# Nanobody replacements at the surface of a Micromonospora flavin reductase

The surface covered by the nanobody on this flavin reductase from Micromonospora had two main parts: a helical face rich in small side chains, and a neighbouring loop nearer the amino terminus. The target sequence may represent only one domain of the protein.

Target sequence: MNGGTRPHPASPDDHLPVTADWICSTCGADWPCATKQSRLLEEYGHDRAALGVYLASCLAAASAELRRVPVDVLQQRFTGWLPRQRRPF

Starting nanobody: QVQLQESGGGLVQAGSSLRLACAATGSTSSLASIGWYRQAPGKQRGMVAIILIGGETLYADSVKGRFTISRDNAKNTVYLQMNSLKPEDTATYYCHAESLDSSGGILNIYEYWGQGTQVTVSS

Structure prediction before any mutation:
Amino acid sequence: MNGGTRPHPASPDDHLPVTADWICSTCGADWPCATKQSRLLEEYGHDRAALGVYLASCLAAASAELRRVPVDVLQQRFTGWLPRQRRPF
Amino acid sequence: QVQLQESGGGLVQAGSSLRLACAATGSTSSLASIGWYRQAPGKQRGMVAIILIGGETLYADSVKGRFTISRDNAKNTVYLQMNSLKPEDTATYYCHAESLDSSGGILNIYEYWGQGTQVTVSS
């Protein structure tokens, strides 16, 4: 069947983005908040390519909603906190 | 829900080409990304090629210039054209997708995997 899949079980307090403002549902900071960043790094471990794909999907959604924010600002917000190594993607 | 079904794998000689297909069914209008990962025995699963909803593509360095991902929206199918195949490309290739759901005012992203198709490249 789906060997690695998880249709996501949403939790209201799981530091998810509130649409269309893209603030964290739990702490109110700009998403991804510091807590979510730490959880993503821990959850994905060394699989930074997969984390990069996840964040690119979020960035695409955020860009459609935060139309007045320059794209380079959004790119920095969504991916600029990733630890530098060769290329998570 | 999204279901992914791969096809097109097989056994080929080095230097040959193969074309993988991934048919997506279900709630496909909300896909944010779709593409391919691969896993060889004893190795971790790694990204190969992804196409984002806006048409941008991402490739692993090891396949750039040899593999091309494309989408046929009319058939809800994503293809991986694999040229100049090498023995190190031998792996199970998995289709992977992410979908968006913003019901209730909170964005969720769901991940889906196919069952895999085997590609074996002999020298």

Nothing was measured at the bench: the structures were modelled, and each effect was judged from the computed interface. Numbering ran sequentially along each chain and followed no antibody scheme.

In the starting model, the binder's CDR1 and CDR2 met the helical face around target Val53, Ala56 and Ser57. CDR3 touched that face too, and made backbone hydrogen bonds to target Pro17 and Thr19 in the loop. Each variant was built on the incumbent, the best design up to that point, and compared with it.

## CDR2 at the helix and CDR3 at the loop

Leu52Asp, in CDR2, was predicted to be severely damaging. The leucine had rested on target Ala56, and with aspartate the binder could no longer be placed reliably. A carboxylate is costly to remove from water and gains nothing from an alanine methyl group, which probably explains the loss.

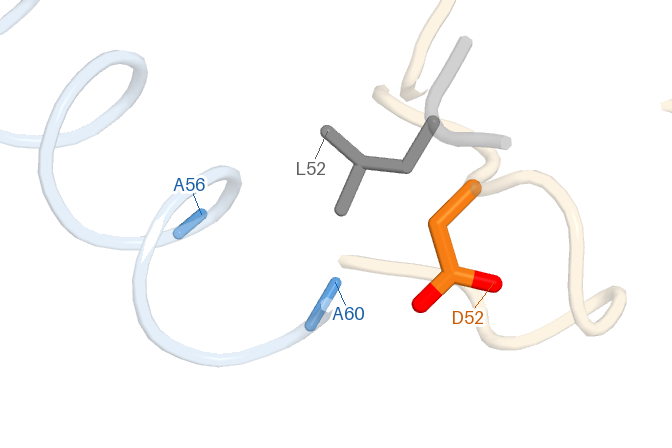
Leu52Asp beside target Ala56 and Ala60, with the old side chain in gray, the new one in orange and target residues in blue. In every panel, a dashed line is a polar contact in that particular model; the text counts only contacts that most of the models share.

The CDR3 variant Ile106Arg+Asn108Gly+Ile109Val was also predicted to be strongly damaging, and the starting design remained the incumbent. Binder Ile106 had packed against target Leu16, which binder Asn108 grazed, while binder Ile109 had lain on target Tyr54 and Cys58. The variant gave no trustworthy arrangement of the complex. Charge at a nonpolar contact, a more flexible backbone and a shorter side chain were all plausible causes that could not be separated.

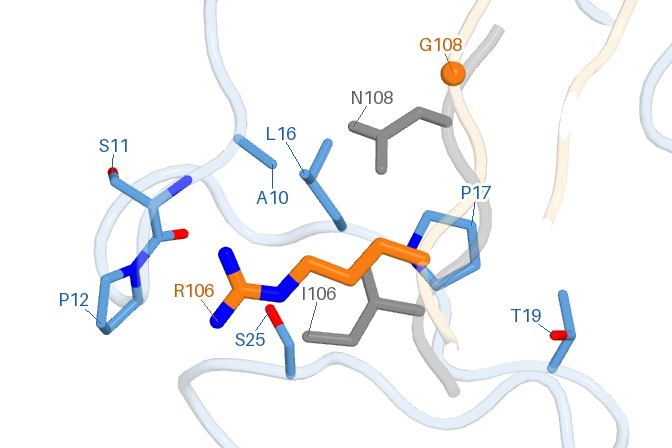
Ile106Arg and Asn108Gly, with target residues including Leu16, Pro17, Thr19 and Ser25.

## CDR1 and CDR3 around target Ser57

Ala32Leu, in CDR1, was predicted to be highly advantageous and entered the incumbent. Alanine had touched only target Ser57, whereas leucine also reached target Ala61, one helical turn further on. The longer nonpolar side chain apparently covered space left open by these small residues. The gain came although binder Gly105 lost one of its hydrogen bonds to target Thr19.

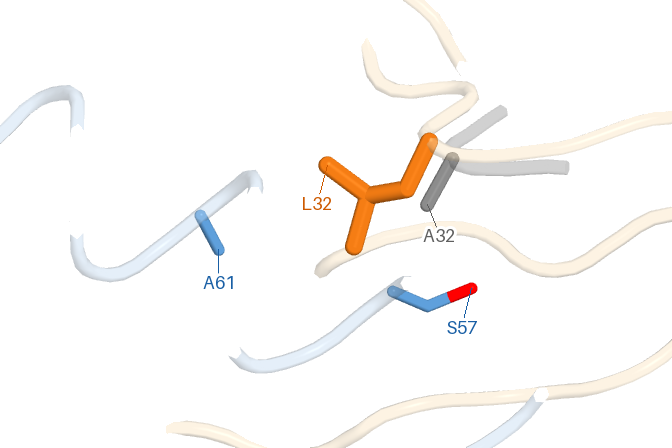
Ala32Leu with target Ser57 and Ala61.

Glu98Asp+Gly105Ala+Glu111His, all in CDR3, was predicted to be very damaging and was discarded. Binder Asp98 kept the hydrogen bond to target Ser57, and binder Ala105 kept the backbone bond to target Thr19. At binder position 111, a salt bridge to target Arg6 gave way to a backbone hydrogen bond with target Thr5 and packing on target Tyr54. Elsewhere, binder Leu100 left target Ala61 and binder Gln44 met target His46. Losing the charge pair may have mattered, but no replacement was tested alone.

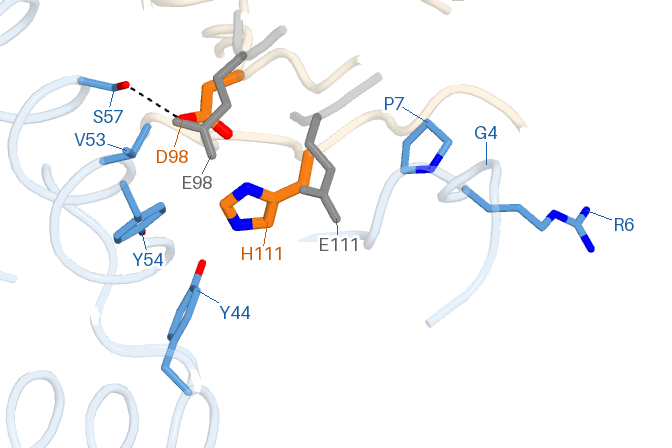
Glu111His and Glu98Asp, with target residues including Arg6, Tyr54 and Ser57.

Glu98Phe was predicted to be advantageous and was carried forward. Glutamate had touched and hydrogen-bonded to target Ser57; phenylalanine gave up the bond but spread across target Val53, Tyr54 and Ser57. Broad nonpolar coverage seemed to outweigh both that polar bond and a lost contact between binder Leu100 and target Ala61.

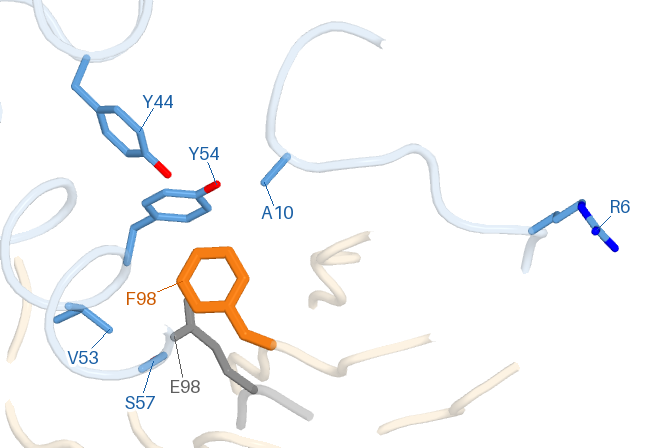
Glu98Phe among target residues including Tyr44, Val53, Tyr54 and Ser57.

For Ile109Leu the prediction was neutral, so the incumbent stood. Leucine retained target Tyr54 and Cys58, adding target Ser57 and a backbone hydrogen bond with target Ala10, while binder Asn108 settled against target Leu16. Either isomer appeared to fit, and the extra contacts brought no clear benefit.

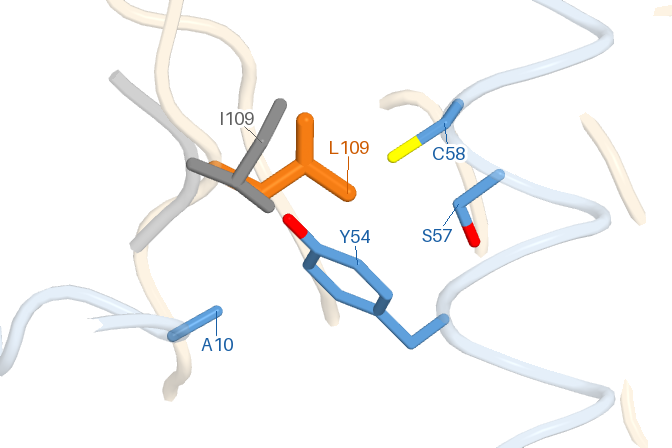
Ile109Leu with target Ala10, Tyr54, Ser57 and Cys58.

Ser99Arg was predicted to be tolerated, without a gain, and was not kept. Neither side chain at this CDR3 position held a lasting contact with the target, which probably explains why added bulk and charge mattered so little.

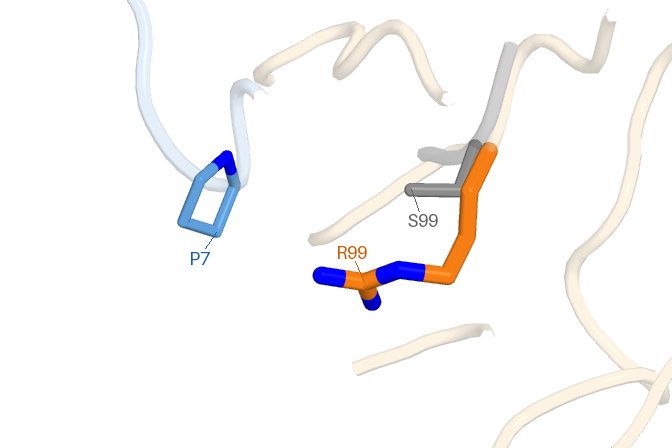
Ser99Arg with target Pro7.

## CDR2 and its flanks

Ile53Leu+Leu58Trp+Ser102Ile was predicted to be damaging and was dropped. In CDR2, binder Leu53 firmed up a marginal contact with target Ala60. Binder Trp58 pressed on target Gly52, Val53 and Ala56, where leucine had only brushed the latter two. In CDR3, position 102 still hardly reached target Thr19, and binder Leu107 gained target Val18. These added contacts did not account for the decline.

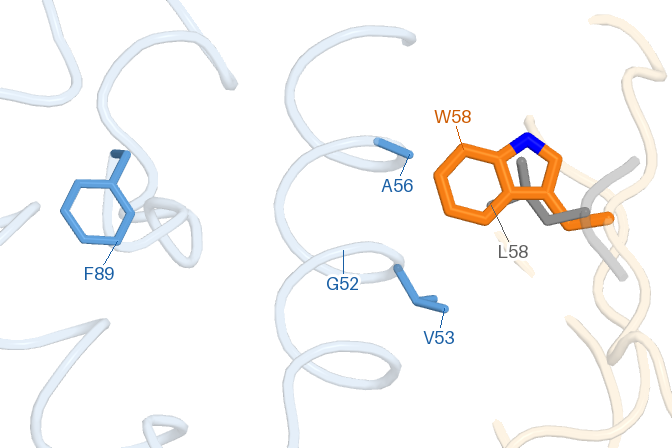
Leu58Trp with target Gly52, Val53, Ala56 and Phe89.

The CDR2 replacement Thr57Leu was predicted to be tolerated, leaving the incumbent in place. Neither residue engaged the target steadily. Elsewhere, binder Ile53 gained target Ala60, binder Leu32 lost target Ala61 and binder Phe98 lost target Ser57, with no clear net effect.

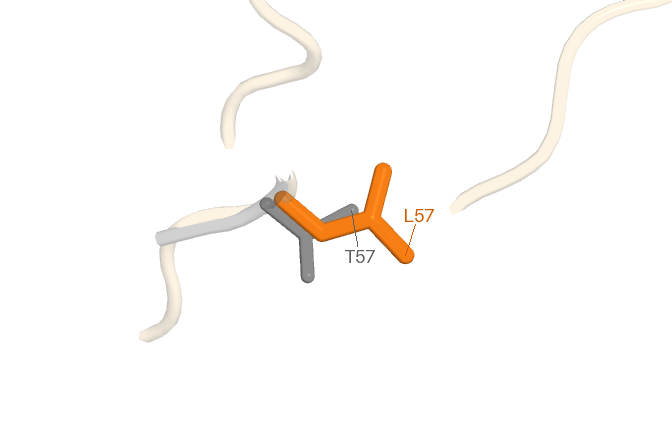
Thr57Leu, with no target residue near enough to be drawn.

Glu56Phe, next to it, was predicted to be neutral and was not adopted. Like the glutamate, the phenylalanine found no stable partner on the target, so the ring presumably had nothing to cover.

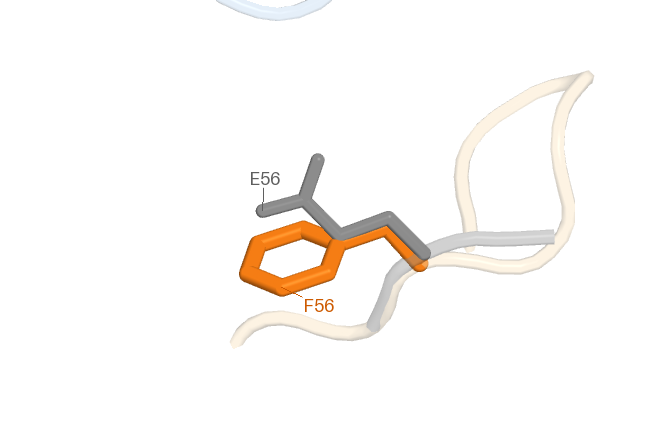
Glu56Phe, with no target residue within drawing distance.

## CDR1 at the helix and the ends of CDR2 and CDR3

Ser33Asp, in CDR1, was predicted to be strongly damaging and was rejected. Both side chains hydrogen-bonded to target Ser57, but in the variant binder Leu32 lost target Ala61 and binder Phe98 lost target Ser57. The same contacts had vanished harmlessly with Thr57Leu, so they were an incomplete explanation. A likelier cost was partly burying a negative charge against an uncharged stretch of helix.

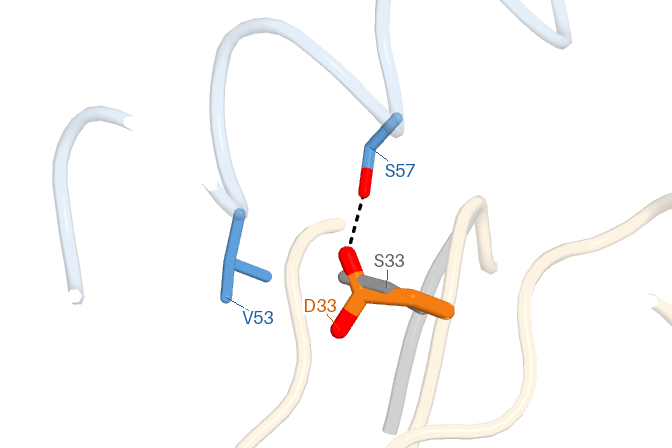
Ser33Asp with target Val53 and Ser57.

Tyr59Phe was predicted to make no real difference and was set aside. This CDR2 position had no persistent target contact with or without its hydroxyl group.

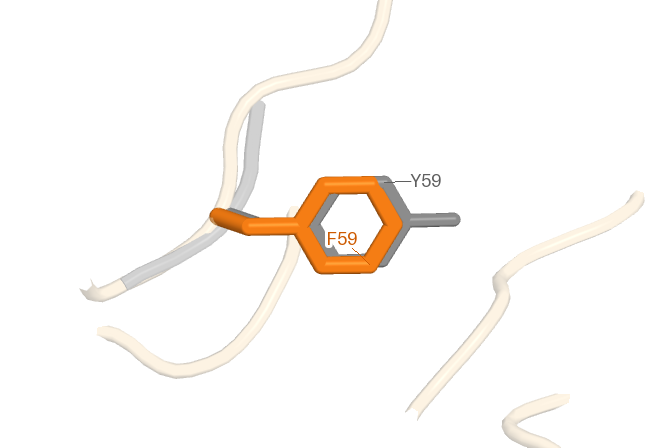
Tyr59Phe, with no target residue close enough to appear.

At the end of CDR3, Tyr112Ile was predicted to be tolerated but did not displace the incumbent. Neither residue touched the target consistently. Binder Ile109 picked up target Trp22 while binder Tyr110 released target Pro7, an exchange with little apparent consequence.

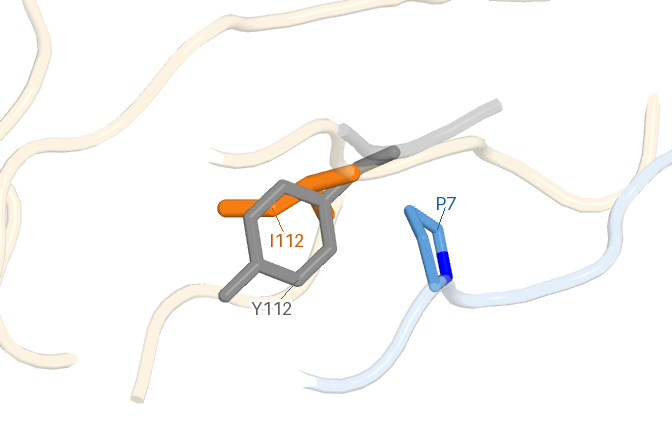
Tyr112Ile with target Pro7.

## CDR3 between loop and helix

Asp101Arg+Ile109Leu+Tyr110His was predicted to be advantageous, and all three replacements joined the incumbent. Binder position 101 had no steady target contact before or after. Binder Leu109 added target Ser57 to the packing on target Tyr54 and Cys58, while binder His110 lost the tyrosine's contact with target Pro7. Nearby, binder Leu100 regained target Ala61, binder Asn108 met target Leu16, and binder Leu107 stopped packing on target Pro17.

Ile109Leu alone had been neutral on the same incumbent. The gain therefore seemed to need at least one of the other replacements, perhaps through a change in how CDR3 sat.

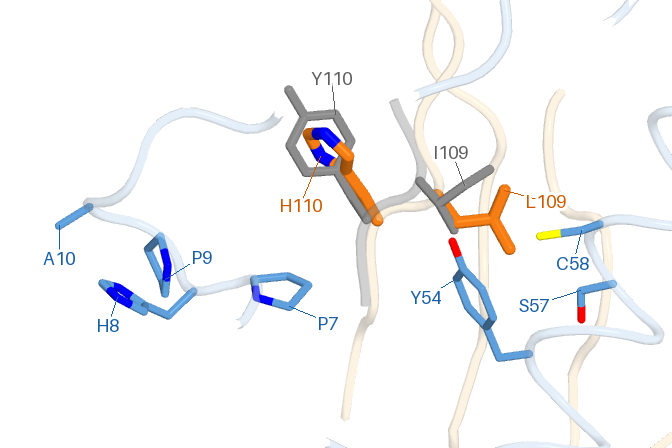
Ile109Leu and Tyr110His, with target residues including Pro7, Tyr54, Ser57 and Cys58.

Gly105Ser was predicted to be tolerated, with no advantage to carry forward. The binder shifted on the target, but its backbone hydrogen bond to target Thr19 survived. That bond used only main-chain atoms, which may be why a small side chain could be added.

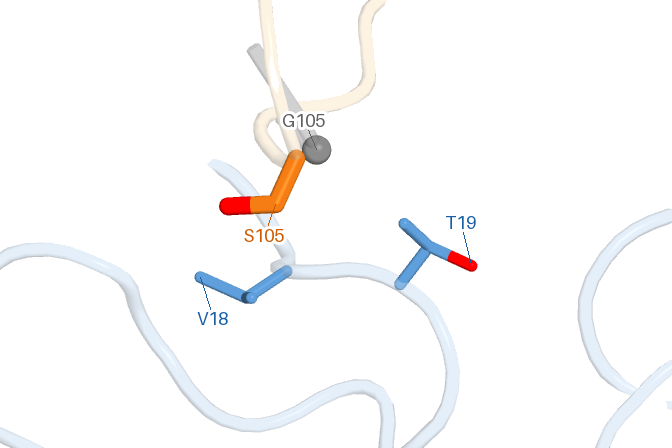
Gly105Ser with target Val18 and Thr19.

Phe98Ile was predicted to be damaging, so phenylalanine stayed. Isoleucine still touched target Val53 and Ser57 but no longer reached target Tyr54. Binder Leu100 also lost target Ala61 and binder Leu109 lost target Ser57, although binder Leu107 recovered its packing on target Pro17. Being nonpolar seemed insufficient here without the reach or flat face of a ring.

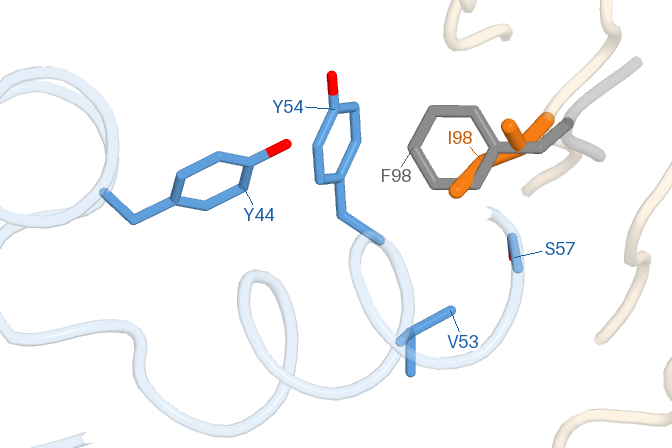
Phe98Ile with target Tyr44, Val53, Tyr54 and Ser57.

With Phe98Trp the predicted effect was neutral, and the incumbent was retained. Tryptophan lost target Val53 but held target Tyr54 and Ser57. Taken with the glutamate and isoleucine results, this suggested that aromatic packing on target Tyr54 was the valuable feature of the position.

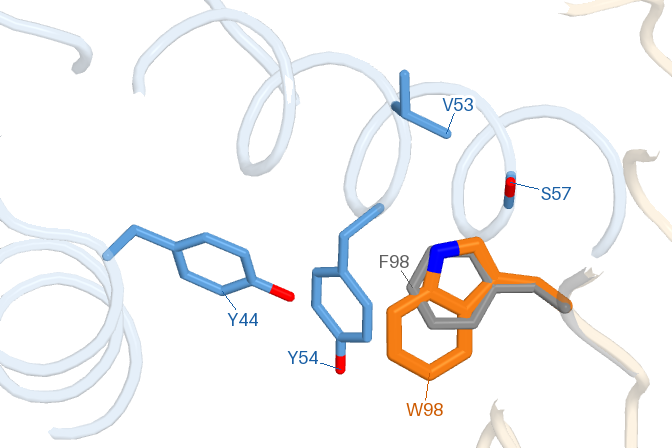
Phe98Trp with target Tyr44, Val53, Tyr54 and Ser57.

## The whole interface

The best design carried Ala32Leu+Glu98Phe+Asp101Arg+Ile109Leu+Tyr110His. Together these replacements were predicted to be highly advantageous over the start, and the interface was modelled with confidence.

Final nanobody: QVQLQESGGGLVQAGSSLRLACAATGSTSSLLSIGWYRQAPGKQRGMVAIILIGGETLYADSVKGRFTISRDNAKNTVYLQMNSLKPEDTATYYCHAFSLRSSGGILNLHEYWGQGTQVTVSS

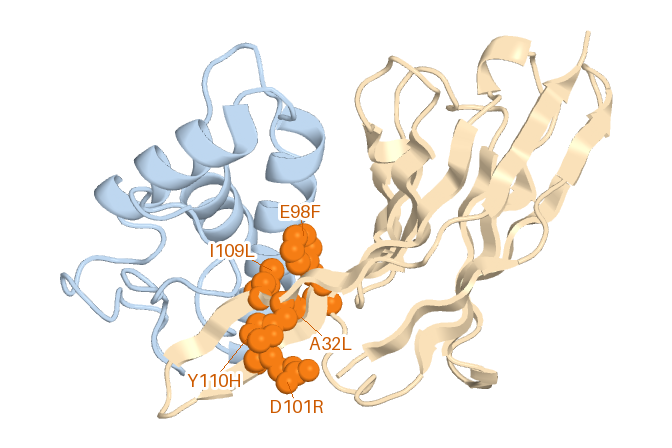
The whole final complex, with the target in pale blue, the binder in pale orange and side chains that differ from the start as orange spheres.

The predictions favored nonpolar coverage of the helix around target Ser57. The clearest preferences were leucine at binder position 32, reaching target Ala61, and an aromatic ring at binder position 98, against target Tyr54. Aliphatic side chains completed the patch: binder Ile50 and Leu58 on target Val53, binder Leu52 on target Ala56, binder Leu100 on target Ala61, and leucine or isoleucine at binder position 109 on target Tyr54 and Cys58. Binder Ser33 supplied a small, neutral hydrogen-bond partner for target Ser57.

Along the target loop, the favored design kept backbone bonds from binder positions 105 and 107 to target Thr19 and Pro17, with binder Ile106 covering target Leu16 and binder Leu107 covering target Trp22. Single replacements at binder positions without steady contacts (56, 57, 59, 99 and 112) offered no gain. The predictions argued against aspartate at binder positions 33 and 52, against trading the ring at binder position 98 for isoleucine, and against assuming that more contacts make a better interface.